The target is a bacterial protein of the histidine triad (HIT) family. Its site for this nanobody consists mostly of loops, flanked by helix and strand, and mixes hydrophobic side chains with polar and charged ones.

Target sequence: MSAESTPTSQADCLFCRIVAGEIPATIVHETPNTTAFRDIDPQAPTHVLVVPKRHVPTLAELADVSPEELAEVVRAAGEVARMEGLERGYRAVYNTGPDAQQSVFHAHVHVVGGRPMTWPPG

Starting nanobody (VHH) sequence: EVQLVESGGGVVQPGGSLRLSCAASGFTVSSSLMAWYRQAAGIERELIASIDKDDITYYVDSVKGRFTISRDNSENTMYLQMNSLRAEDTGLYYCARVTLSQPASIYWGQGTLVTVSS

A model of the two together, with the target as the first chain:
């Protein structure tokens, strides 16, 4: 039976390794419990990933573990949008599960903007 | 087959300079996230510099201002210019290609030794 503790990082997780400084990324914003870095294959003039430093698979699970850290992620996304000059608006997206094309199971928010966003979302 | 071959390591006095090269084959440096890592004796390998496909660079604080990462896309080669070398820069230097897909992969060279000693 595994211990009930939730690990704060995971050795094979891309985003854990970026947070730890083991894998390079262009860091644009950092707070005590979050790291924000540019997506290497941006889908908009601004495309930044805001990630909690804690390893949890989804944003909903982060909310369960630490509502305060969830709030910090949301605030960091807003600050990234301000720093990037997205006064006309931006889209913040978090994907959960395979139908949403989640490929990294470490919670993250895509901040996309710098152009008119399309509707529908998917 | 992805291959990375480092060269340019050697022995140098403090305050000296070296230029490391990383010749790549099996992929295109210009479209890749490339990095230099170093490993001192008894210490974990550490990221020290990187350059992405858009020429955005990163340096750890301990080398910022002294080291410059660059690449020559016509030669499919990445470089690390190391100036103002210090004894603590001694170590084995690895070039790497980093994929940011899941699962992530780091493709390593064999390393080139840099020794900074008086």
């Amino acid at each position: 039976m595994s211990a009930e503790s939730t690990p704060t990082s995971q050795a094979d997780c891309l985003f854990c390794r970026i947070v730890a400084g083991e894998i390079p990324a262009t860091i644009v914003h950092e707070t005590p419990n979050t790291t924000a870095f540019r997506d290497i294959d941006p889908q908009a003039p601004t495309h930044v990933l805001v990630v909690p430093k804690r390893h949890v698979p989804t944003l909903a699970e982060l909310a369960d573990v630490s509502p305060e850290e969830l709030a910090e992620v949301v605030r960091a996304a807003g600050e990234v949008a301000r720093m990037e000059g997205l006064e006309r608006g931006y889209r913040a997206v978090y994907n959960t599960g395979p139908d949403a094309q989640q490929s990294v199971f470490h919670a993250h928010v895509h901040v996309v903007g710098g152009r008119p966003m399309t509707w529908p979302p998917g | 087959e992805v291959q990375l071959v480092e060269s340019g390591g050697g022995v140098v006095q403090p305050g000296g300079s070296l230029r490391l090269s990383c010749a790549a084959s099996g992929f295109t440096v210009s479209s890749s996230l490339m990095a230099w890592y170093r490993q001192a004796a008894g210490i974990e390998r550490e990221l020290i510099a990187s350059i992405d496909k858009d020429d955005i660079t990163y340096y750890v604080d301990s080398v910022k201002g002294r080291f410059t990462i660059s690449r020559d896309n016509s030669e499919n080669t990445m470089y690390l210019q190391m100036n103002s070398l210090r004894a603590e820069d001694t170590g084995l230097y690895y070039c790497a290609r980093v994929t940011l897909s899941q699962p992530a992969s780091i493709y390593w060279g064999q390393g080139t030794l840099v020794t900074v000693s008086s």

All structures and outcomes described here are computed predictions rather than measurements, and real binding may differ. Residues are numbered sequentially along each chain, not by an antibody scheme.

In the starting design, binder residues Leu33, Leu47, Ser50 and Val98 gather around target Pro24, with Leu33 also reaching target Ile40. Binder Tyr37 hydrogen-bonds to the backbone of target Glu22, and binder Ile56 rests on target Thr26. In the binder's third complementarity-determining region (CDR3), Leu100 meets target Leu14 and Ile40, Gln102 meets target Ser103 and Val104, and Ala104 touches target Leu14. Each step makes one mutation in the best design so far and is compared with that design.

Consider p.Leu33Val, in CDR1. Relative to the starting design, predicted affinity is greatly lowered. Leucine lies against both target Pro24 and Ile40, whereas the valine variant cannot be placed reliably on the target. Valine is still hydrophobic but is a carbon shorter, and may lack the reach to span these residues. Leu33 stays.

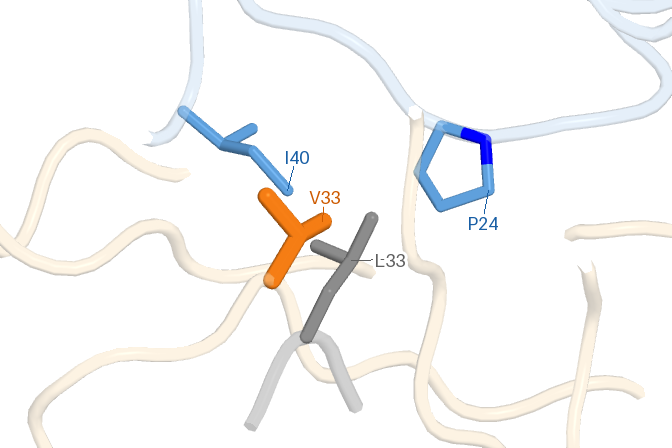
Close-up of p.Leu33Val, with the old side chain in gray, the new one in orange, and target Pro24 and Ile40 in blue. The close-ups each come from a single predicted structure, whose polar contacts are dashed; the text counts only contacts that most of the models share.

On this prediction, p.Leu33Asn would make binding much weaker. The leucine's packing against target Pro24 and Ile40 gives way to a complex of uncertain geometry. Asparagine resembles leucine in outline, but its polar amide is probably a poor partner for these nonpolar side chains. The mutation is dropped.

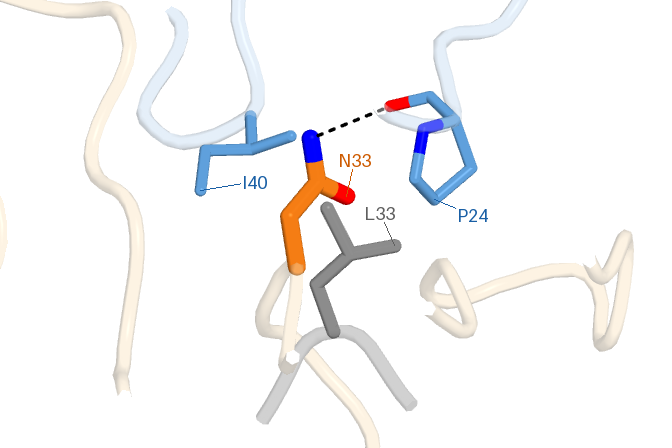
The p.Leu33Asn mutation beside target Pro24 and Ile40.

The p.Gln102Tyr mutant should bind the target far less avidly than the best design so far. Glutamine at this CDR3 position lies against target Ser103 and Val104; with tyrosine, no dependable binding arrangement emerges. A rigid aromatic ring may not fit where a slender, flexible amide does, and Gln102 is retained.

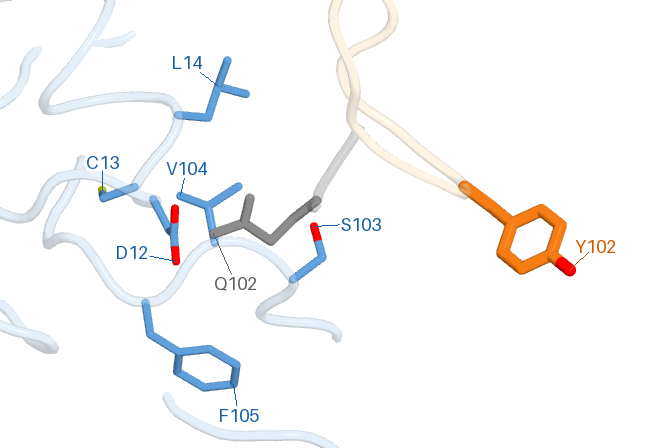
The p.Gln102Tyr variant laid onto the earlier design's pose, with target Asp12 to Leu14 and Ser103 to Phe105.

If the binder's CDR3 is edited by p.Leu100Gly, it is expected to bind much less strongly. Glycine removes the side chain that touches target Leu14 and Ile40, and the nanobody's position becomes uncertain. Lost hydrophobic burial is a likely cause, perhaps compounded by a more flexible loop. The starting design remains the reference.

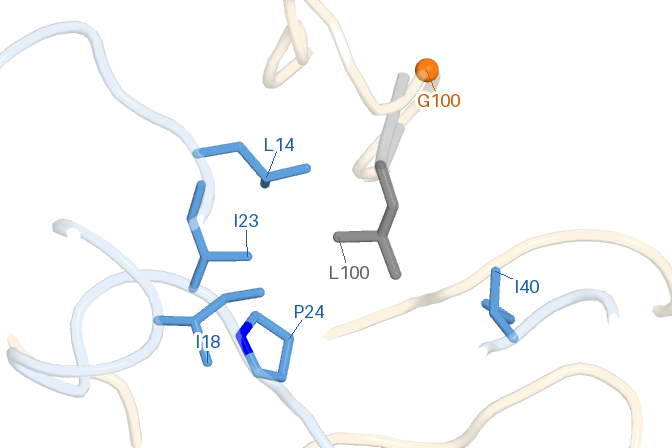
The p.Leu100Gly variant superimposed on the earlier pose, near target Leu14, Ile18, Ile23, Pro24 and Ile40.

Taken on its own, p.Leu100Trp appears to favor binding in the model. Tryptophan keeps leucine's contacts with target Leu14 and Ile40, extends to Ile18, Ala25, Phe37 and Asp39, and hydrogen-bonds to the backbone of target Pro24. Binder Val98 also gains contact with target Ile23. The indole seems to fill a largely hydrophobic pocket that leucine only partly occupies, while its ring NH offers a donor that leucine lacks. Trp100 is carried forward.

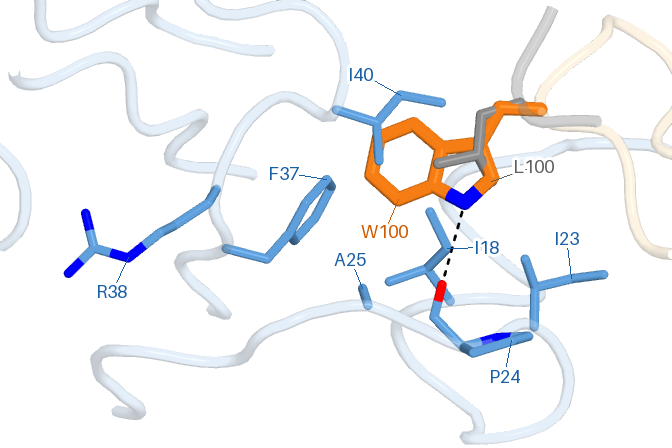
The p.Leu100Trp mutation among target Ile18, Ile23, Pro24, Ala25, Phe37 and Ile40.

The prediction for p.Asp54Phe, in summary, is a large improvement. Aspartate at this CDR2 position has no consistent partner on the target, whereas phenylalanine lies against target Pro42. Aromatic rings pair well with proline, so the gain plausibly comes from extending the nonpolar interface, although removing a negative charge may also contribute. Phe54 joins Trp100 in the best design so far.

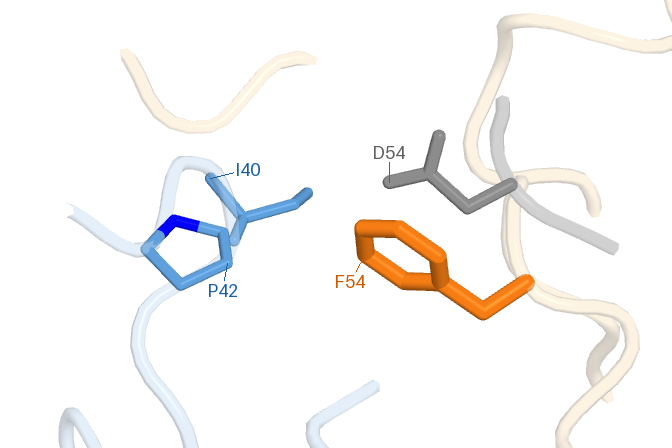
The p.Asp54Phe mutation with target Ile40 and Pro42.

Consider next p.Gln102Gly. Relative to the best design so far, computed affinity is sharply lowered. In this background, binder Gln102 has different partners than at the start: it hydrogen-bonds to the backbone of target Asp12 and Leu14 and rests against Cys13. The glycine variant yields no trustworthy complex, suggesting that the glutamine side chain helps fasten CDR3 to this stretch of the target. Gln102 stays.

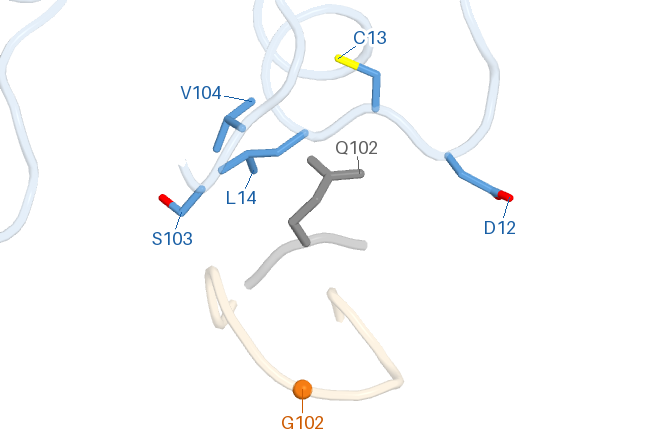
The p.Gln102Gly variant overlaid on the earlier pose, with target Asp12, Cys13, Leu14, Ser103 and Val104.

On this prediction, p.Ser50Leu would make binding far weaker. The small CDR2 serine sits against target Pro24, and with leucine the binding mode is no longer well defined. Other binder side chains already surround that proline, so there is probably no room for the added bulk, even though it is hydrophobic. The mutation is set aside.

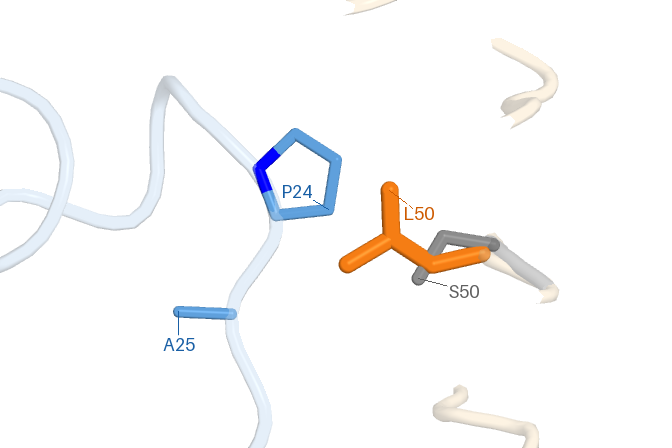
The p.Ser50Leu variant laid onto the earlier pose, beside target Pro24 and Ala25.

The p.Ser50Gly mutant should bind less avidly than the best design so far, though the predicted loss is smaller than with leucine. Glycine does not maintain serine's contact with target Pro24, and may leave a gap or loosen the local backbone. Together, these substitutions suggest a space suited to a small side chain, and Ser50 is kept.

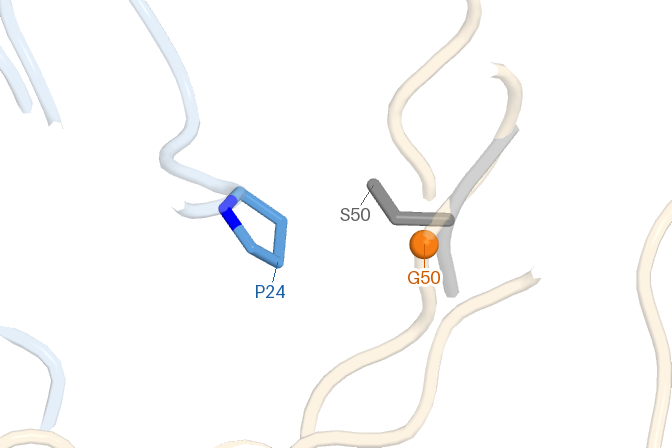
The p.Ser50Gly mutation next to target Pro24.

If the binder is edited by p.Trp100Phe, it is predicted to bind much less strongly. Tryptophan contacts a broad target surface that includes Leu14, Ile18, Phe37 and Ile40, while the phenylalanine variant finds no convincing placement. Aromatic character alone thus seems insufficient. Phenylalanine is smaller and its ring cannot donate a hydrogen bond to the backbone of target Pro24, but this step does not separate those effects. Trp100 remains.

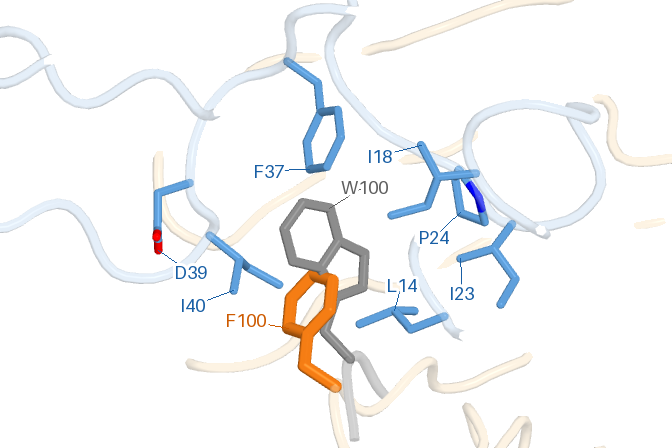
The p.Trp100Phe mutation among target Leu14, Ile18, Pro24, Phe37, Asp39 and Ile40.

Taken on its own, p.Leu33Ile appears neutral for predicted binding. Isoleucine touches target Pro24 and Ile40 just as leucine does. Because it branches like valine but has leucine's volume, size may matter more here than branching, with the caveat that valine was tried before Trp100 and Phe54 were present. Leu33 is retained.

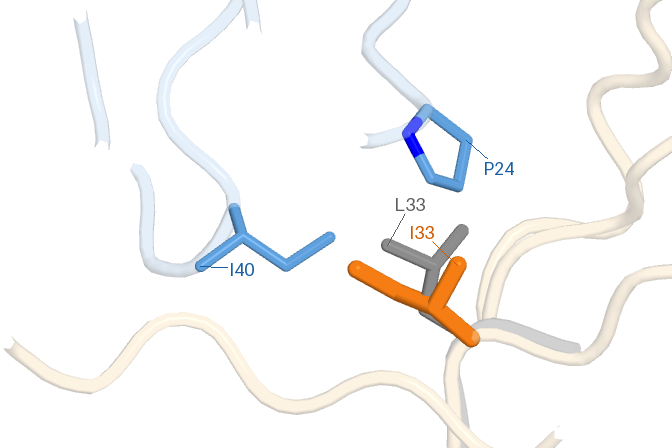
The p.Leu33Ile mutation with target Pro24 and Ile40.

For p.Ile56Thr, in CDR2, the prediction amounts to a neutral change. Both the old and new residues rest on target Thr26. Threonine preserves the branch near the backbone and a methyl group, which may be all this contact requires. The best design so far keeps Ile56.

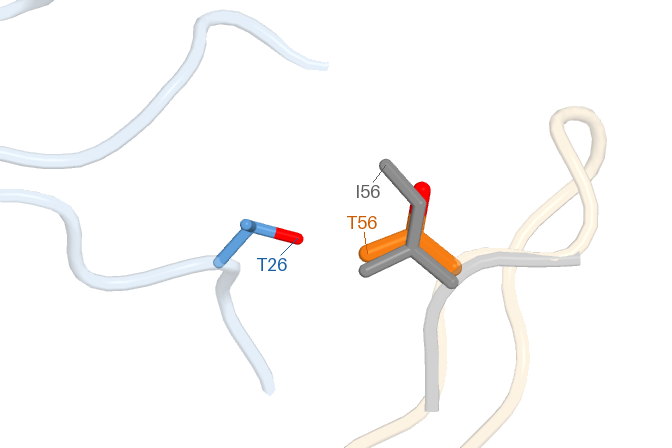
The p.Ile56Thr mutation beside target Thr26.

Consider p.Pro103Asn, in CDR3. Modelled affinity falls far below that of the best design so far. Proline sits against target Asp12, which asparagine only grazes. The effect spreads along the loop: binder Trp100 loses its hydrogen bond to the backbone of target Pro24, and binder Gln102 loses both its bond to the backbone of target Asp12 and its contact with Cys13. Proline's constrained backbone probably holds these neighbors in position, and it stays.

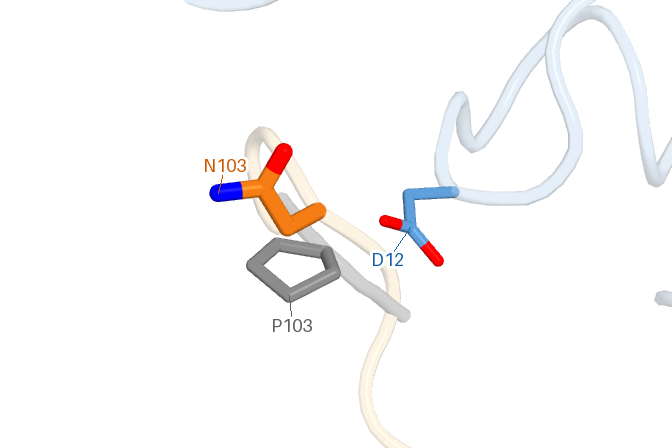
The p.Pro103Asn mutation next to target Asp12.

On this prediction, p.Leu33Tyr would weaken binding greatly. Where leucine fits against target Pro24 and Ile40, tyrosine leaves the nanobody without a reliable orientation. Its large, hydroxyl-bearing ring probably crowds a position that, across the variants tried, seems to prefer a medium-sized aliphatic residue. The mutation is not kept.

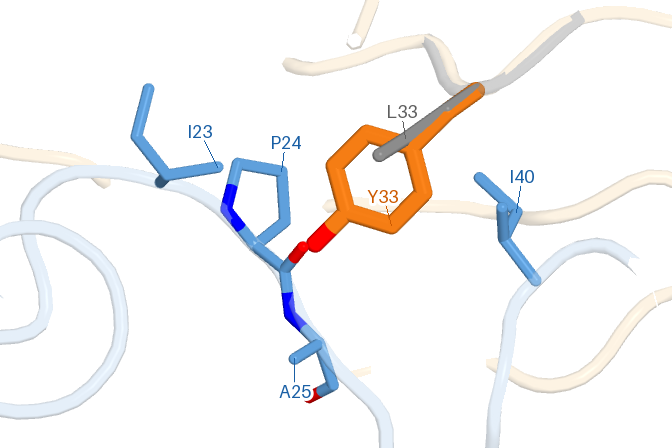
The p.Leu33Tyr variant superimposed on the earlier pose, with target Ile23, Pro24, Ala25 and Ile40.

The p.Tyr58Thr mutant is expected to bind the target more avidly than the best design so far. Tyrosine at this CDR2 position makes no persistent target contact, and threonine only brushes target Ala25 and Thr26. Such marginal contacts do not explain the gain. Thr58 is carried forward alongside Phe54 and Trp100.

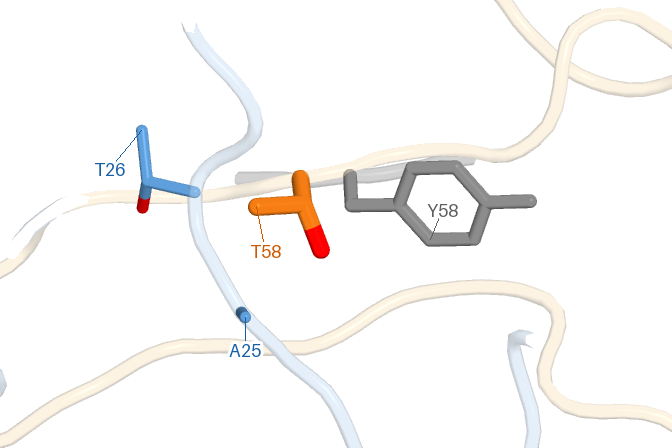
The p.Tyr58Thr mutation near target Ala25 and Thr26.

If this binder is edited by p.Pro103His, it is predicted to bind less strongly. Proline's packing against target Asp12 is replaced by glancing contact with Asp12 and Arg17. Binder Gln102 gains contact with target Phe105, but loses Cys13 and its hydrogen bonds to the backbone of Asp12 and Leu14. As with asparagine, the disturbance next door suggests that proline shapes the loop. Pro103 is retained.

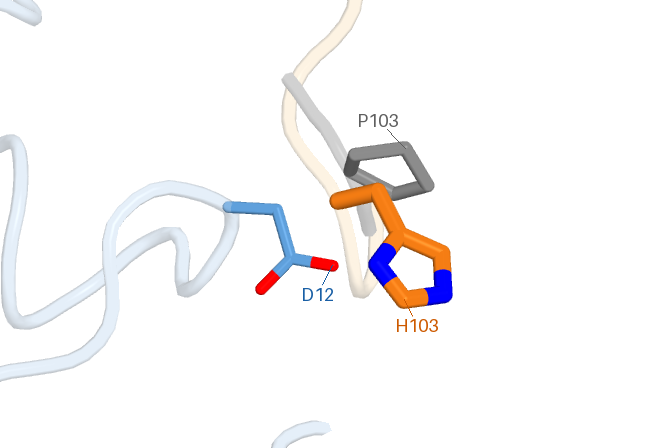
The p.Pro103His mutation beside target Asp12.

The best design overall combines p.Asp54Phe, p.Tyr58Thr and p.Leu100Trp. It ranks far above the starting design in predicted binding, and its interface is modelled with confidence.

Final nanobody sequence: EVQLVESGGGVVQPGGSLRLSCAASGFTVSSSLMAWYRQAAGIERELIASIDKFDITTYVDSVKGRFTISRDNSENTMYLQMNSLRAEDTGLYYCARVTWSQPASIYWGQGTLVTVSS

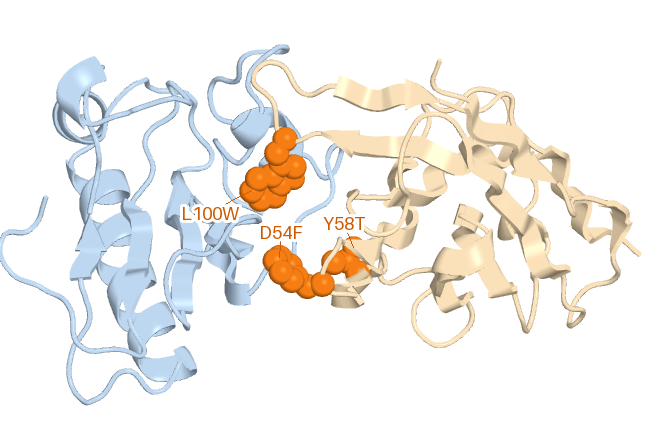
The whole final complex, with the target in pale blue, the binder in pale orange, and side chains that differ from the start as orange spheres.

The predictions favor a binder that surrounds target Pro24 closely and covers the neighboring hydrophobic surface. At binder position 100 they favor tryptophan, which combines broad packing against target Leu14, Ile18, Phe37 and Ile40 with a hydrogen bond to the Pro24 backbone. Phenylalanine at binder position 54 extends the interface to target Pro42. Binder Gln102 supplies hydrogen bonds to the backbone of target Asp12 and Leu14, apparently supported by the rigidity of binder Pro103.

Around target Pro24, the preferred binder residues are leucine or isoleucine at position 33 and the small serine at 50. Position 56 accepts isoleucine or threonine, and threonine is favored over tyrosine at 58 for reasons that remain unclear. Binder Tyr37, Leu47, Val98, Ala104 and Ile106 also contact the target stretch from Glu22 to Pro24, but their preferences are untested. The predictions argue against shorter, polar or bulky aromatic residues at binder position 33, leucine or glycine at 50, side chains smaller than tryptophan at 100, and replacing Gln102 or Pro103.